# Nanobody replacements against a Sinorhizobium DUF982 protein

The nanobody covered a mostly helical face of a DUF982 domain-containing protein from an unclassified Sinorhizobium, where methionine and leucine side chains lay between charged residues, beside a loop. All structures and binding changes were computed from modelled interfaces, not measured.

Target: MEDRKPFDPLTFETGRKPGEWRDIGNTADVALWLMQEWRGDPDGEAYQTALKVCLWVLDGQLPADDAREAFKAALKEAGLFFRE

Starting nanobody and first baseline: EVQLQASGGGFVQPGGSLRLSCAASGYTKTINIIGWFRQAPGKEREFVSAISWRGSGDTYYADSVKGRFTISRDNSKNTVYLQMNSLRAEDTATYYCAPLWDLLFVKYINYLSYWGQGTQVTVSS

Structure prediction before any mutation:
Amino acid sequence: MEDRKPFDPLTFETGRKPGEWRDIGNTADVALWLMQEWRGDPDGEAYQTALKVCLWVLDGQLPADDAREAFKAALKEAGLFFRE
Amino acid sequence: EVQLQASGGGFVQPGGSLRLSCAASGYTKTINIIGWFRQAPGKEREFVSAISWRGSGDTYYADSVKGRFTISRDNSKNTVYLQMNSLRAEDTATYYCAPLWDLLFVKYINYLSYWGQGTQVTVSS
């Protein structure tokens, strides 16, 4: 059964083009973004942590809000803004 | 953004061979593992094979293709290959390649909706 592990949405800078912002509201979408669209340093500690946290959330080992917080940390590491 | 383009599909008789290619372009620094998946009509998308892109080159295969399919990479061409031998009718499907950070993400395949275009493999008389 598919469970995307939703959390309270946030709006973030994508880093793909100046002024581009997107909304995100679930762990599966964070994982997809980090794997396929991410423009920050893939060797960044917060980036790698966010992927691991997403995996653990999808596996039911952590609450979805942990993925939200880990994604915010990855955005900060990459110098990208977000709004809650 | 990362773009993965699968190609090389076609029509082949049972027992035949095809080689699929997955060409990576764009911002490839985030690629850790590249996986092949397939979806036959009316079935769930299933894992076929994967190769470690940034690491040791470790390879992984679904039980149904072990011994018949071989995955390889050419990092100088940013391309992963899937050599498919001894093809059977059950291998008929659309084949897709996708980046993975960790093989454990395979079990969440239905959550991962960012699939590129696939390449059709048809094994039939």
């Amino acid at each position: 059964m598919e469970d995307r592990k939703p959390f309270d949405p946030l709006t973030f800078e994508t880093g793909r083009k100046p002024g581009e912002w997107r909304d995100i509201g679930n762990t599966a979408d964070v994982a997809l973004w980090l794997m396929q669209e991410w423009r920050g340093d893939p060797d960044g500690e917060a980036y790698q942590t966010a992927l691991k946290v997403c995996l653990w959330v999808l596996d039911g080992q952590l609450p979805a809000d942990d993925a939200r917080e880990a994604f915010k940390a990855a955005l900060k590491e990459a110098g990208l803004f977000f709004r809650e | 953004e990362v773009q993965l383009q699968a190609s090389g599909g076609g029509f082949v008789q049972p027992g035949g061979s095809l080689r699929l290619s997955c060409a990576a372009s764009g911002y490839t620094k985030t690629i850790n593992i590249i996986g092949w998946f397939r979806q036959a009509p009316g079935k769930e998308r299933e894992f076929v094979s994967a190769i470690s892109w940034r690491g040791s080159g470790d390879t992984y295969y679904a039980d149904s293709v072990k011994g018949r399919f071989t995955i390889s990479r050419d990092n100088s061409k940013n391309t992963v290959y899937l050599q498919m031998n001894s093809l059977r009718a059950e291998d008929t499907a659309t084949y897709y390649c996708a980046p993975l950070w960790d093989l454990l993400f395979v079990k969440y395949i239905n959550y991962l909706s960012y699939w590129g275009q696939g390449t059709q493999v048809t094994v039939s008389s």

Numbering runs sequentially along each chain, and all replacements were in the binder.

## Y27M, L100W, K107R, Y111R

Originally, Y27 touched target R39, L100 grazed M35, K107 formed a salt bridge with D59, and Y111 lay against E2, D3, R4, A28 and L58. Predicted affinity was lower for this mutant. It had no reliable pose, leaving the cause unclear.

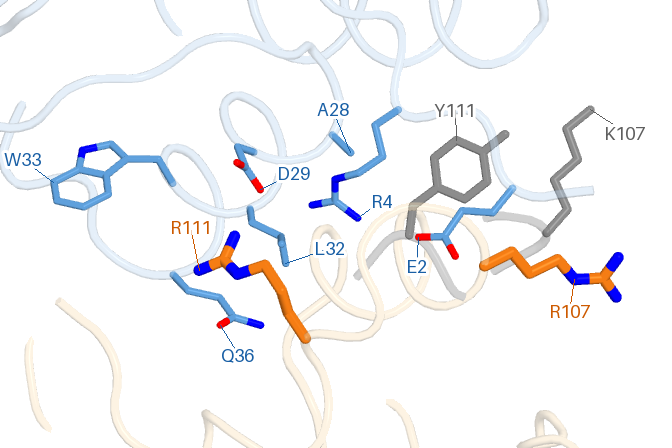
Y111R and K107R overlaid on the baseline pose near target R4, A28 and L32, with old side chains gray, new ones orange and target residues blue. Throughout, dashed lines are the polar contacts of just the one model drawn; the text counts only contacts that most of the models share.

## L104G

L104, in CDR3, rested on target L55. Replacing it with glycine was predicted to stabilize the complex greatly, and this became the baseline. G104 hardly reached L55, but binder Y108 gained a hydrogen bond to the target's L58 backbone, and L112 shifted from target L32 to A28. Removing the side chain probably let the loop settle more favorably.

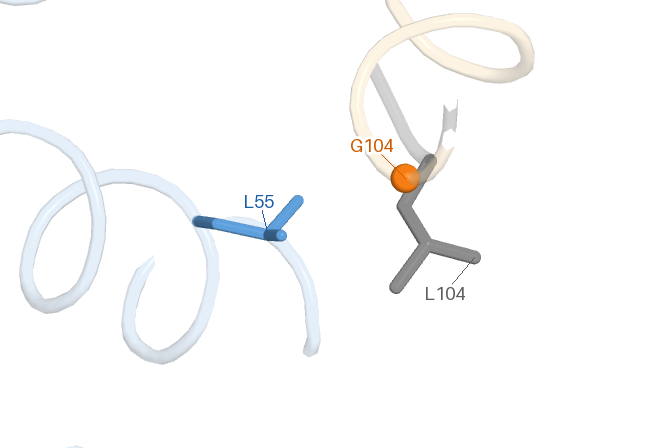
L104G beside target L55.

## K29S, W101F, D102E, Y111A

K29 touched target P42, W101 contacted M35, Q48, L51 and K52, D102 grazed L55, and Y111 met E2 and R4. Predicted affinity fell sharply. F101 and A111 kept their partners and E102 reached L55, but S29 drew away from P42, and binder S113 lost a hydrogen bond to target Q36. No replacement could be singled out.

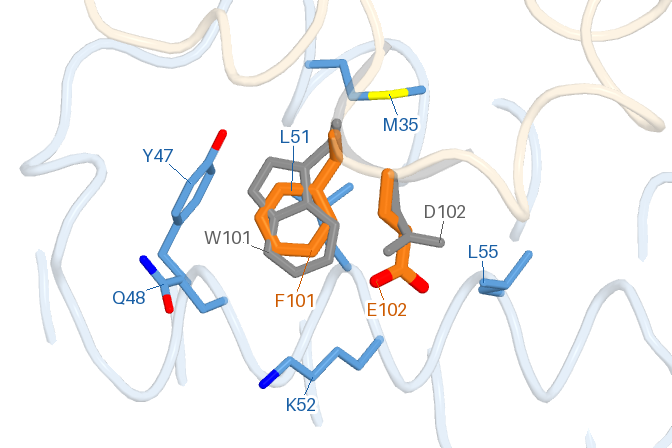
W101F and D102E near target M35, L51 and L55.

## Y27Q, T30A, W101F, Y111L

In CDR1, Y27 lay on target W38 and R39, hydrogen-bonding to the R39 backbone, and T30 touched W38. W101 and Y111 sat as before. Predicted affinity was higher, and all four replacements were carried forward.

Q27 hydrogen-bonded to the target's G40 backbone and joined A30 against P42, while binder E1 gained a backbone hydrogen bond with W38. F101 kept the tryptophan's partners, and L111 touched target D3. Smaller CDR1 side chains may have let the binder's N-terminus approach the target loop, though the credit belonged to the set.

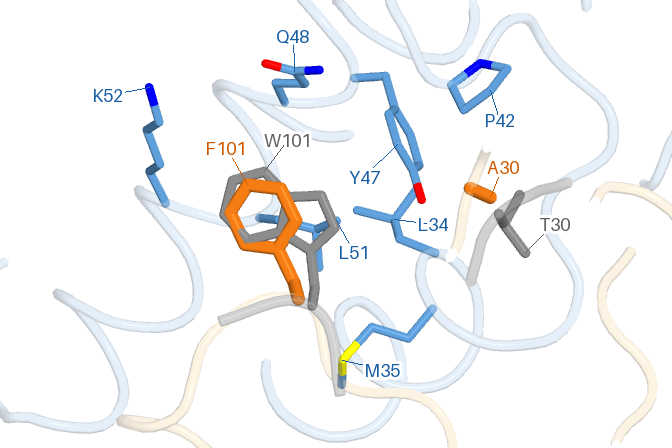
W101F and T30A near target M35, P42 and L51.

## Q27A, R54T, F101A, Y114N

Q27 held target G40 and P42, R54 paired with D43, F101 spanned M35, Q48, L51 and K52, and Y114 covered L32 and Q36. The mutant was predicted to destabilize the complex severely. The G40 hydrogen bond and D43 salt bridge vanished, and A101 no longer reached Q48 or K52. These losses probably outweighed N114's new hydrogen bond to Q36.

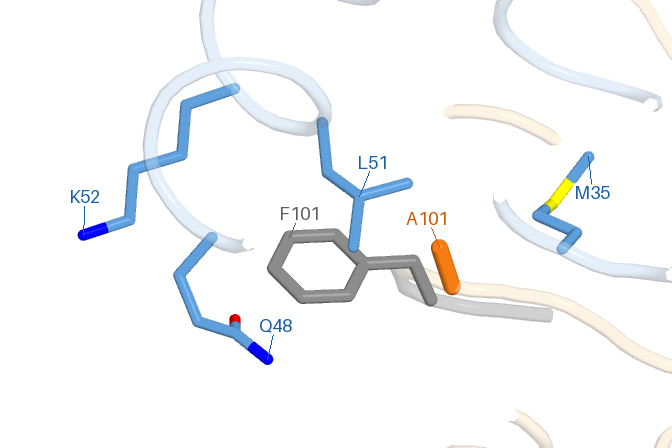
F101A among target M35, Q48, L51 and K52.

## D102S, S113D, Y114F

D102 touched target L55, S113 grazed L32, and Y114 lay across L32 and Q36. Together the replacements raised predicted affinity and formed the next baseline. F114 kept the same partners, while S102 and D113 made only glancing contact. The contacts did not explain the gain, although taking a carboxylate away from hydrophobic L55 may have helped.

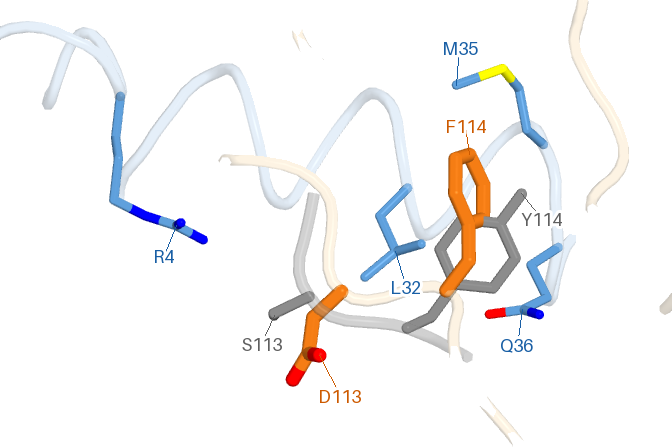
Y114F and S113D near target R4, L32 and Q36.

## L100F, F105E, L112W

L100 skimmed target M35, F105 nestled among A31, M35, L51, L55 and L58, and L112 touched A28. Predicted affinity was far lower. The binder adopted another pose, with F100 on M35 and L51, W112 on Q36, and E105 displaced toward D43. A charge was probably ill suited to the nonpolar site that F105 had filled.

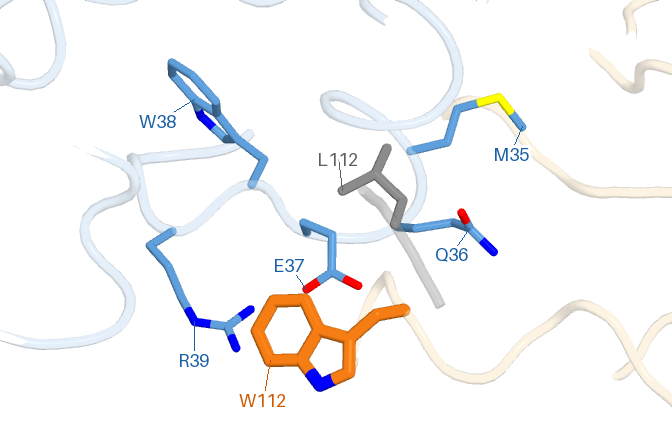
L112W near target Q36 and W38, with the old binder overlaid on the new pose.

## A30P, F101Y, S102D, F114S

A30 touched target P42, F101 spanned M35 to K52, S102 skimmed L55, and F114 covered L32 and Q36. A large destabilization of the complex was predicted. P30 stayed on P42 and D102 touched L55, but Y101 lost Q48. Binder E1, V2 and Q27 lost their hydrogen bonds to the target backbone, suggesting that this edge had loosened.

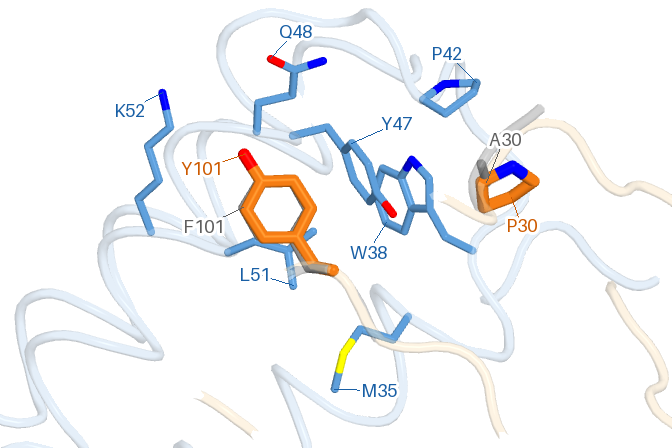
F101Y and A30P near target M35, P42 and Q48.

## G104L, F105V, L111D, L112D

G104 lay near target L55, F105 filled its hydrophobic site, L111 met D3 and R4, and L112 touched A28. Predicted affinity dropped steeply, and no dependable pose emerged. Restored bulk at 104, a smaller side chain at 105 and new charges could each have contributed.

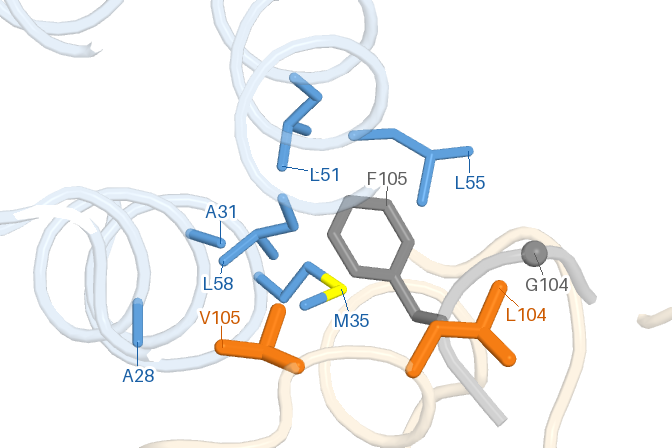
F105V and G104L overlaid on the baseline pose near target M35, L55 and L58.

## L112W

L112 rested against target A28. Tryptophan alone was predicted to destabilize the complex. It hydrogen-bonded to the A28 backbone and also reached L32 and M35, but binder F114 lost L32. The larger ring seemed to gain its contacts at a neighbor's expense.

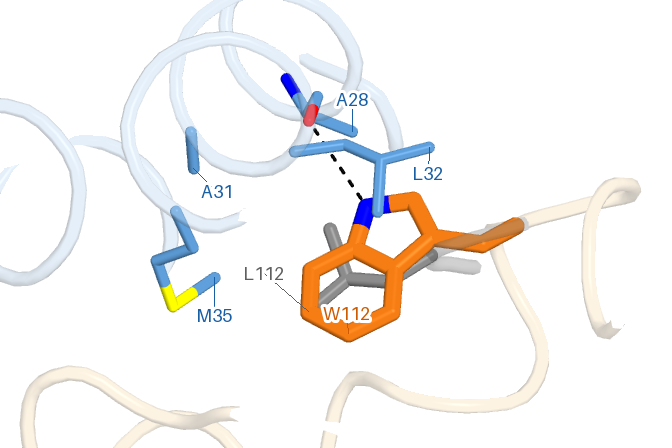
L112W beside target A28, L32 and M35.

## K29Y, F105L, D113P

K29 only brushed target P42, and D113 brushed L32 and Q36, whereas F105 sat in the hydrophobic center. Predicted affinity was much lower, with no trustworthy pose. Losing the ring was a plausible cause, though proline could also have distorted CDR3.

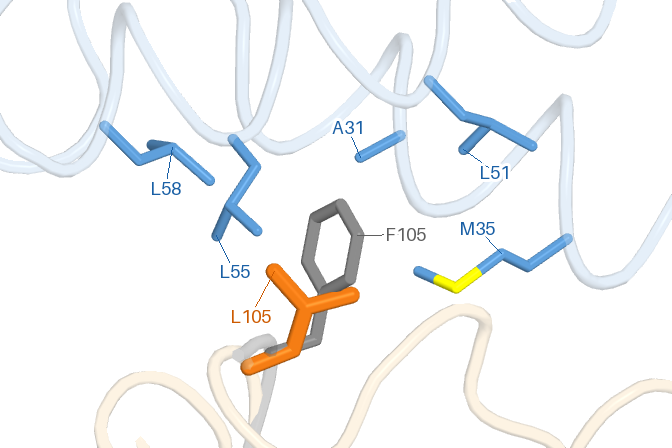
F105L overlaid on the baseline pose near target M35, L51 and L55.

## F101Y

F101 contacted target M35, Q48, L51 and K52. Adding a hydroxyl left predicted affinity about unchanged, and the baseline kept phenylalanine. Y101 lost Q48 and binder F105 lost L51, but the ring stayed on M35, L51 and K52. This partly polar site apparently tolerated either aromatic residue.

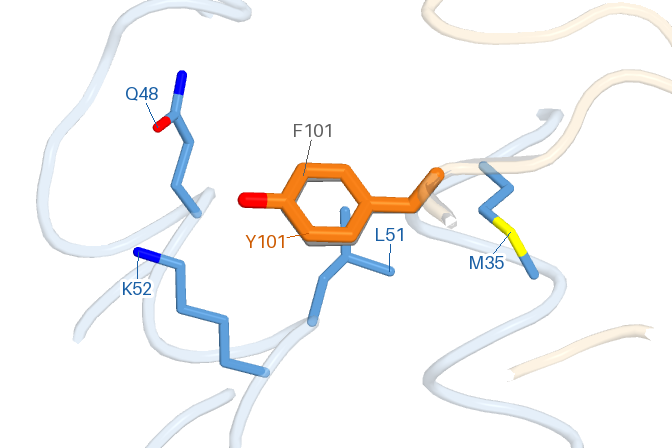
F101Y among target M35, Q48, L51 and K52.

## Q27M, G104E, F114W

Q27 held target G40 and P42, G104 lay near L55, and F114 covered L32 and Q36. The combination was predicted to destabilize the complex strongly. M27 made no lasting contact, E104 pressed on L55, and W114 only grazed Q36. Binder E1 paired with target R16, but E1 and V2 lost their backbone hydrogen bonds, so several disruptions probably added up.

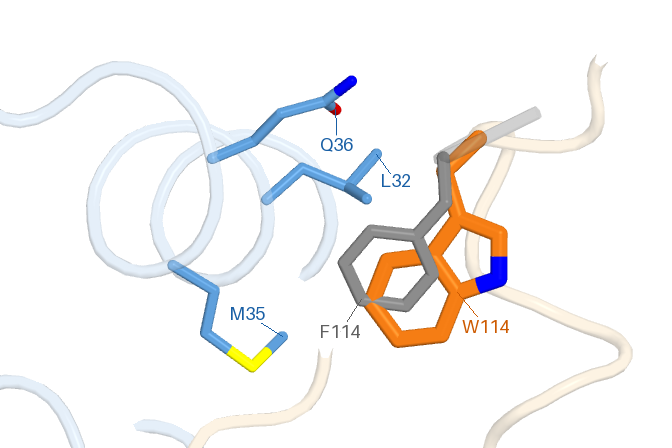
F114W near target L32, M35 and Q36.

## F105L

F105 contacted target A31, M35, L51, L55 and L58. With leucine as the only replacement, predicted affinity was far lower. L105 retained just M35, and binder F101 slid toward L55, away from Q48 and K52. Hydrophobicity alone appeared insufficient: the broad ring probably both filled the site and kept its neighbor in place.

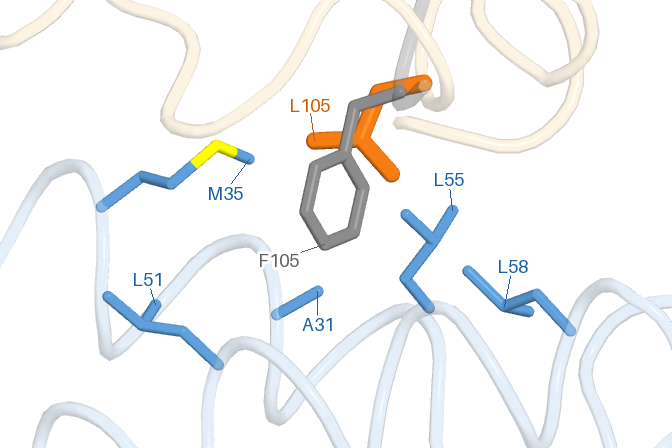
F105L among target A31, M35, L51, L55 and L58.

## G104V

G104 scarcely reached target L55. Valine was predicted to destabilize the complex markedly. It touched L55, but binder F105 lost contact with target L58, and Y108 lost the L58 backbone hydrogen bond that had appeared with glycine. Like leucine and glutamate here, valine may have propped the loop away from the helix or restricted its backbone.

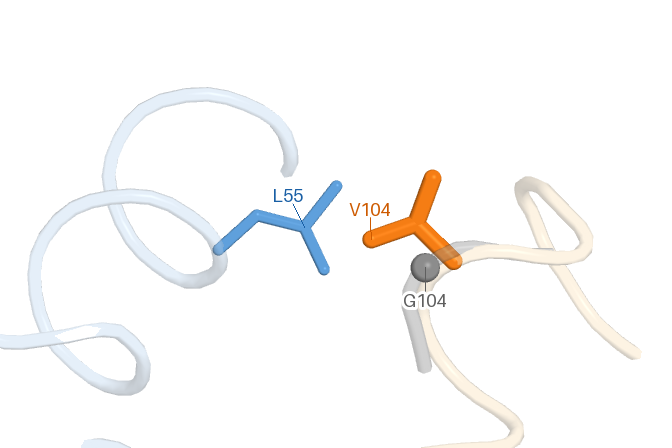
G104V beside target L55.

## S102Y, F105I, K107I

S102 skimmed target L55, F105 occupied the hydrophobic center, and K107 paired with D59. Predicted affinity fell a long way, and the pose could not be established. Removing both the central ring and the salt bridge's positive charge was a likely explanation.

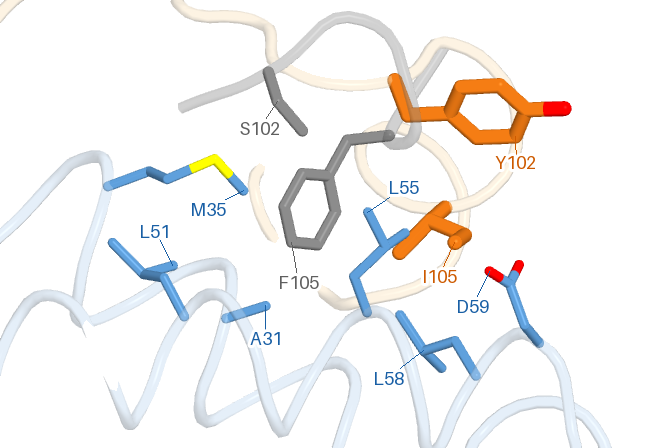
F105I and S102Y overlaid on the baseline pose near target L51, L55 and D59.

## Q27T

Q27 hydrogen-bonded to the target's G40 backbone and touched P42. Threonine lowered predicted affinity. It found no steady partner, and binder E1 lost its bond to target W38, although L111 gained contact with R4 and A28. Glutamine seemed to combine reach with a suitable hydrogen-bonding group, which threonine, alanine and methionine did not.

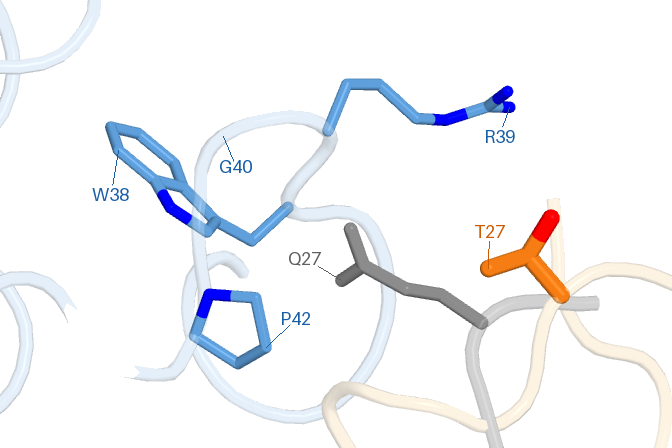
Q27T near target W38, R39, G40 and P42.

## F101Y, F105L, D113A

F101 and F105 shared target M35 and L51, while D113 brushed L32 and Q36. Predicted affinity was far below the baseline's, and no credible pose was found. Given the single replacements, F105L was a likelier cause than F101Y.

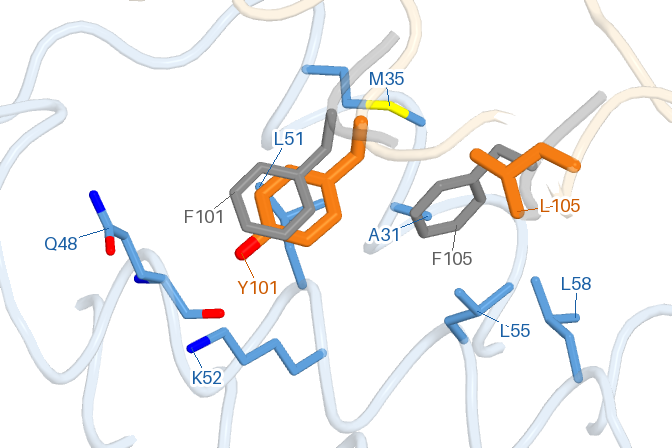
F101Y and F105L overlaid on the baseline pose near target M35, L51 and L55.

## F105Y, Y108N, L111Y

F105 filled the hydrophobic site, Y108 lay on target L55, L58 and D59 and hydrogen-bonded to the latter two, and L111 met D3 and R4. This mutant was predicted to destabilize the complex heavily. Its pose was uncertain, so the effects of a hydroxyl at 105, a lost ring at 108 and extra bulk at 111 could not be separated.

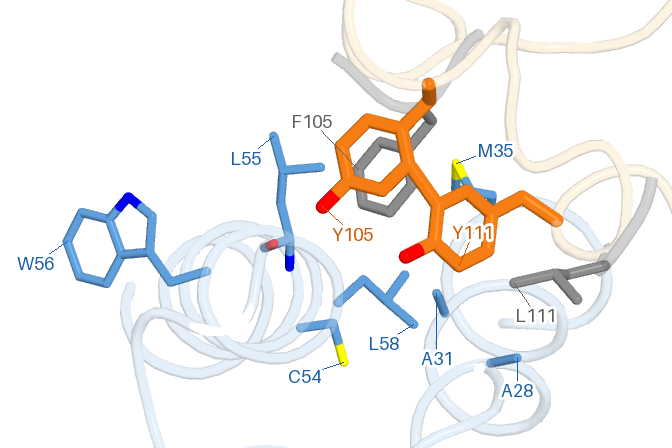
F105Y and L111Y overlaid on the baseline pose near target A28, M35 and L58.

## What the predictions favored

The best design carried Y27Q, T30A, W101F, D102S, L104G, Y111L, S113D and Y114F. Its interface was modelled with confidence, and its predicted affinity was far higher than the starting design's.

Final sequence: EVQLQASGGGFVQPGGSLRLSCAASGQTKAINIIGWFRQAPGKEREFVSAISWRGSGDTYYADSVKGRFTISRDNSKNTVYLQMNSLRAEDTATYYCAPLFSLGFVKYINLLDFWGQGTQVTVSS

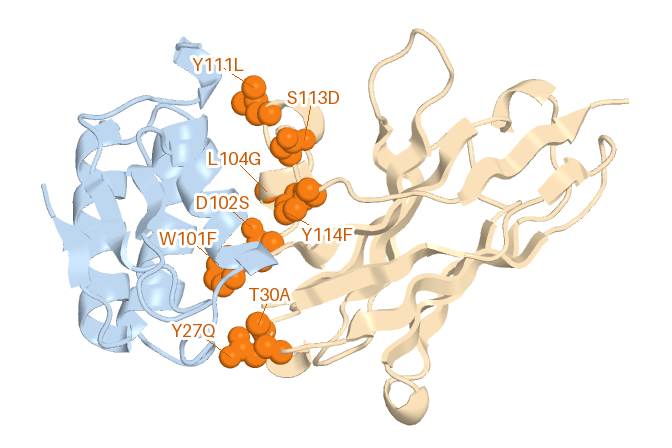
The whole final complex, with the target pale blue, the binder pale orange and side chains differing from the start as orange spheres.

The predictions favored phenylalanine at binder 105 against target A31, M35, L51, L55 and L58, glycine beside it at 104, and an aromatic ring at 101. Binder Y108 and K107 held the target's D59 edge through hydrogen bonds and a salt bridge, though neither was tested alone. At the other edge, the model preferred glutamine at 27 reaching target G40, with binder E1 and V2 bonded to the target backbone. Leucines at 111 and 112 and phenylalanine at 114 completed the interface.

The replacements to avoid were those that shrank or charged position 105, added a side chain at 104, shortened 27 or crowded 112. New contacts at the replaced residue did not raise predicted affinity when they cost its neighbors their own.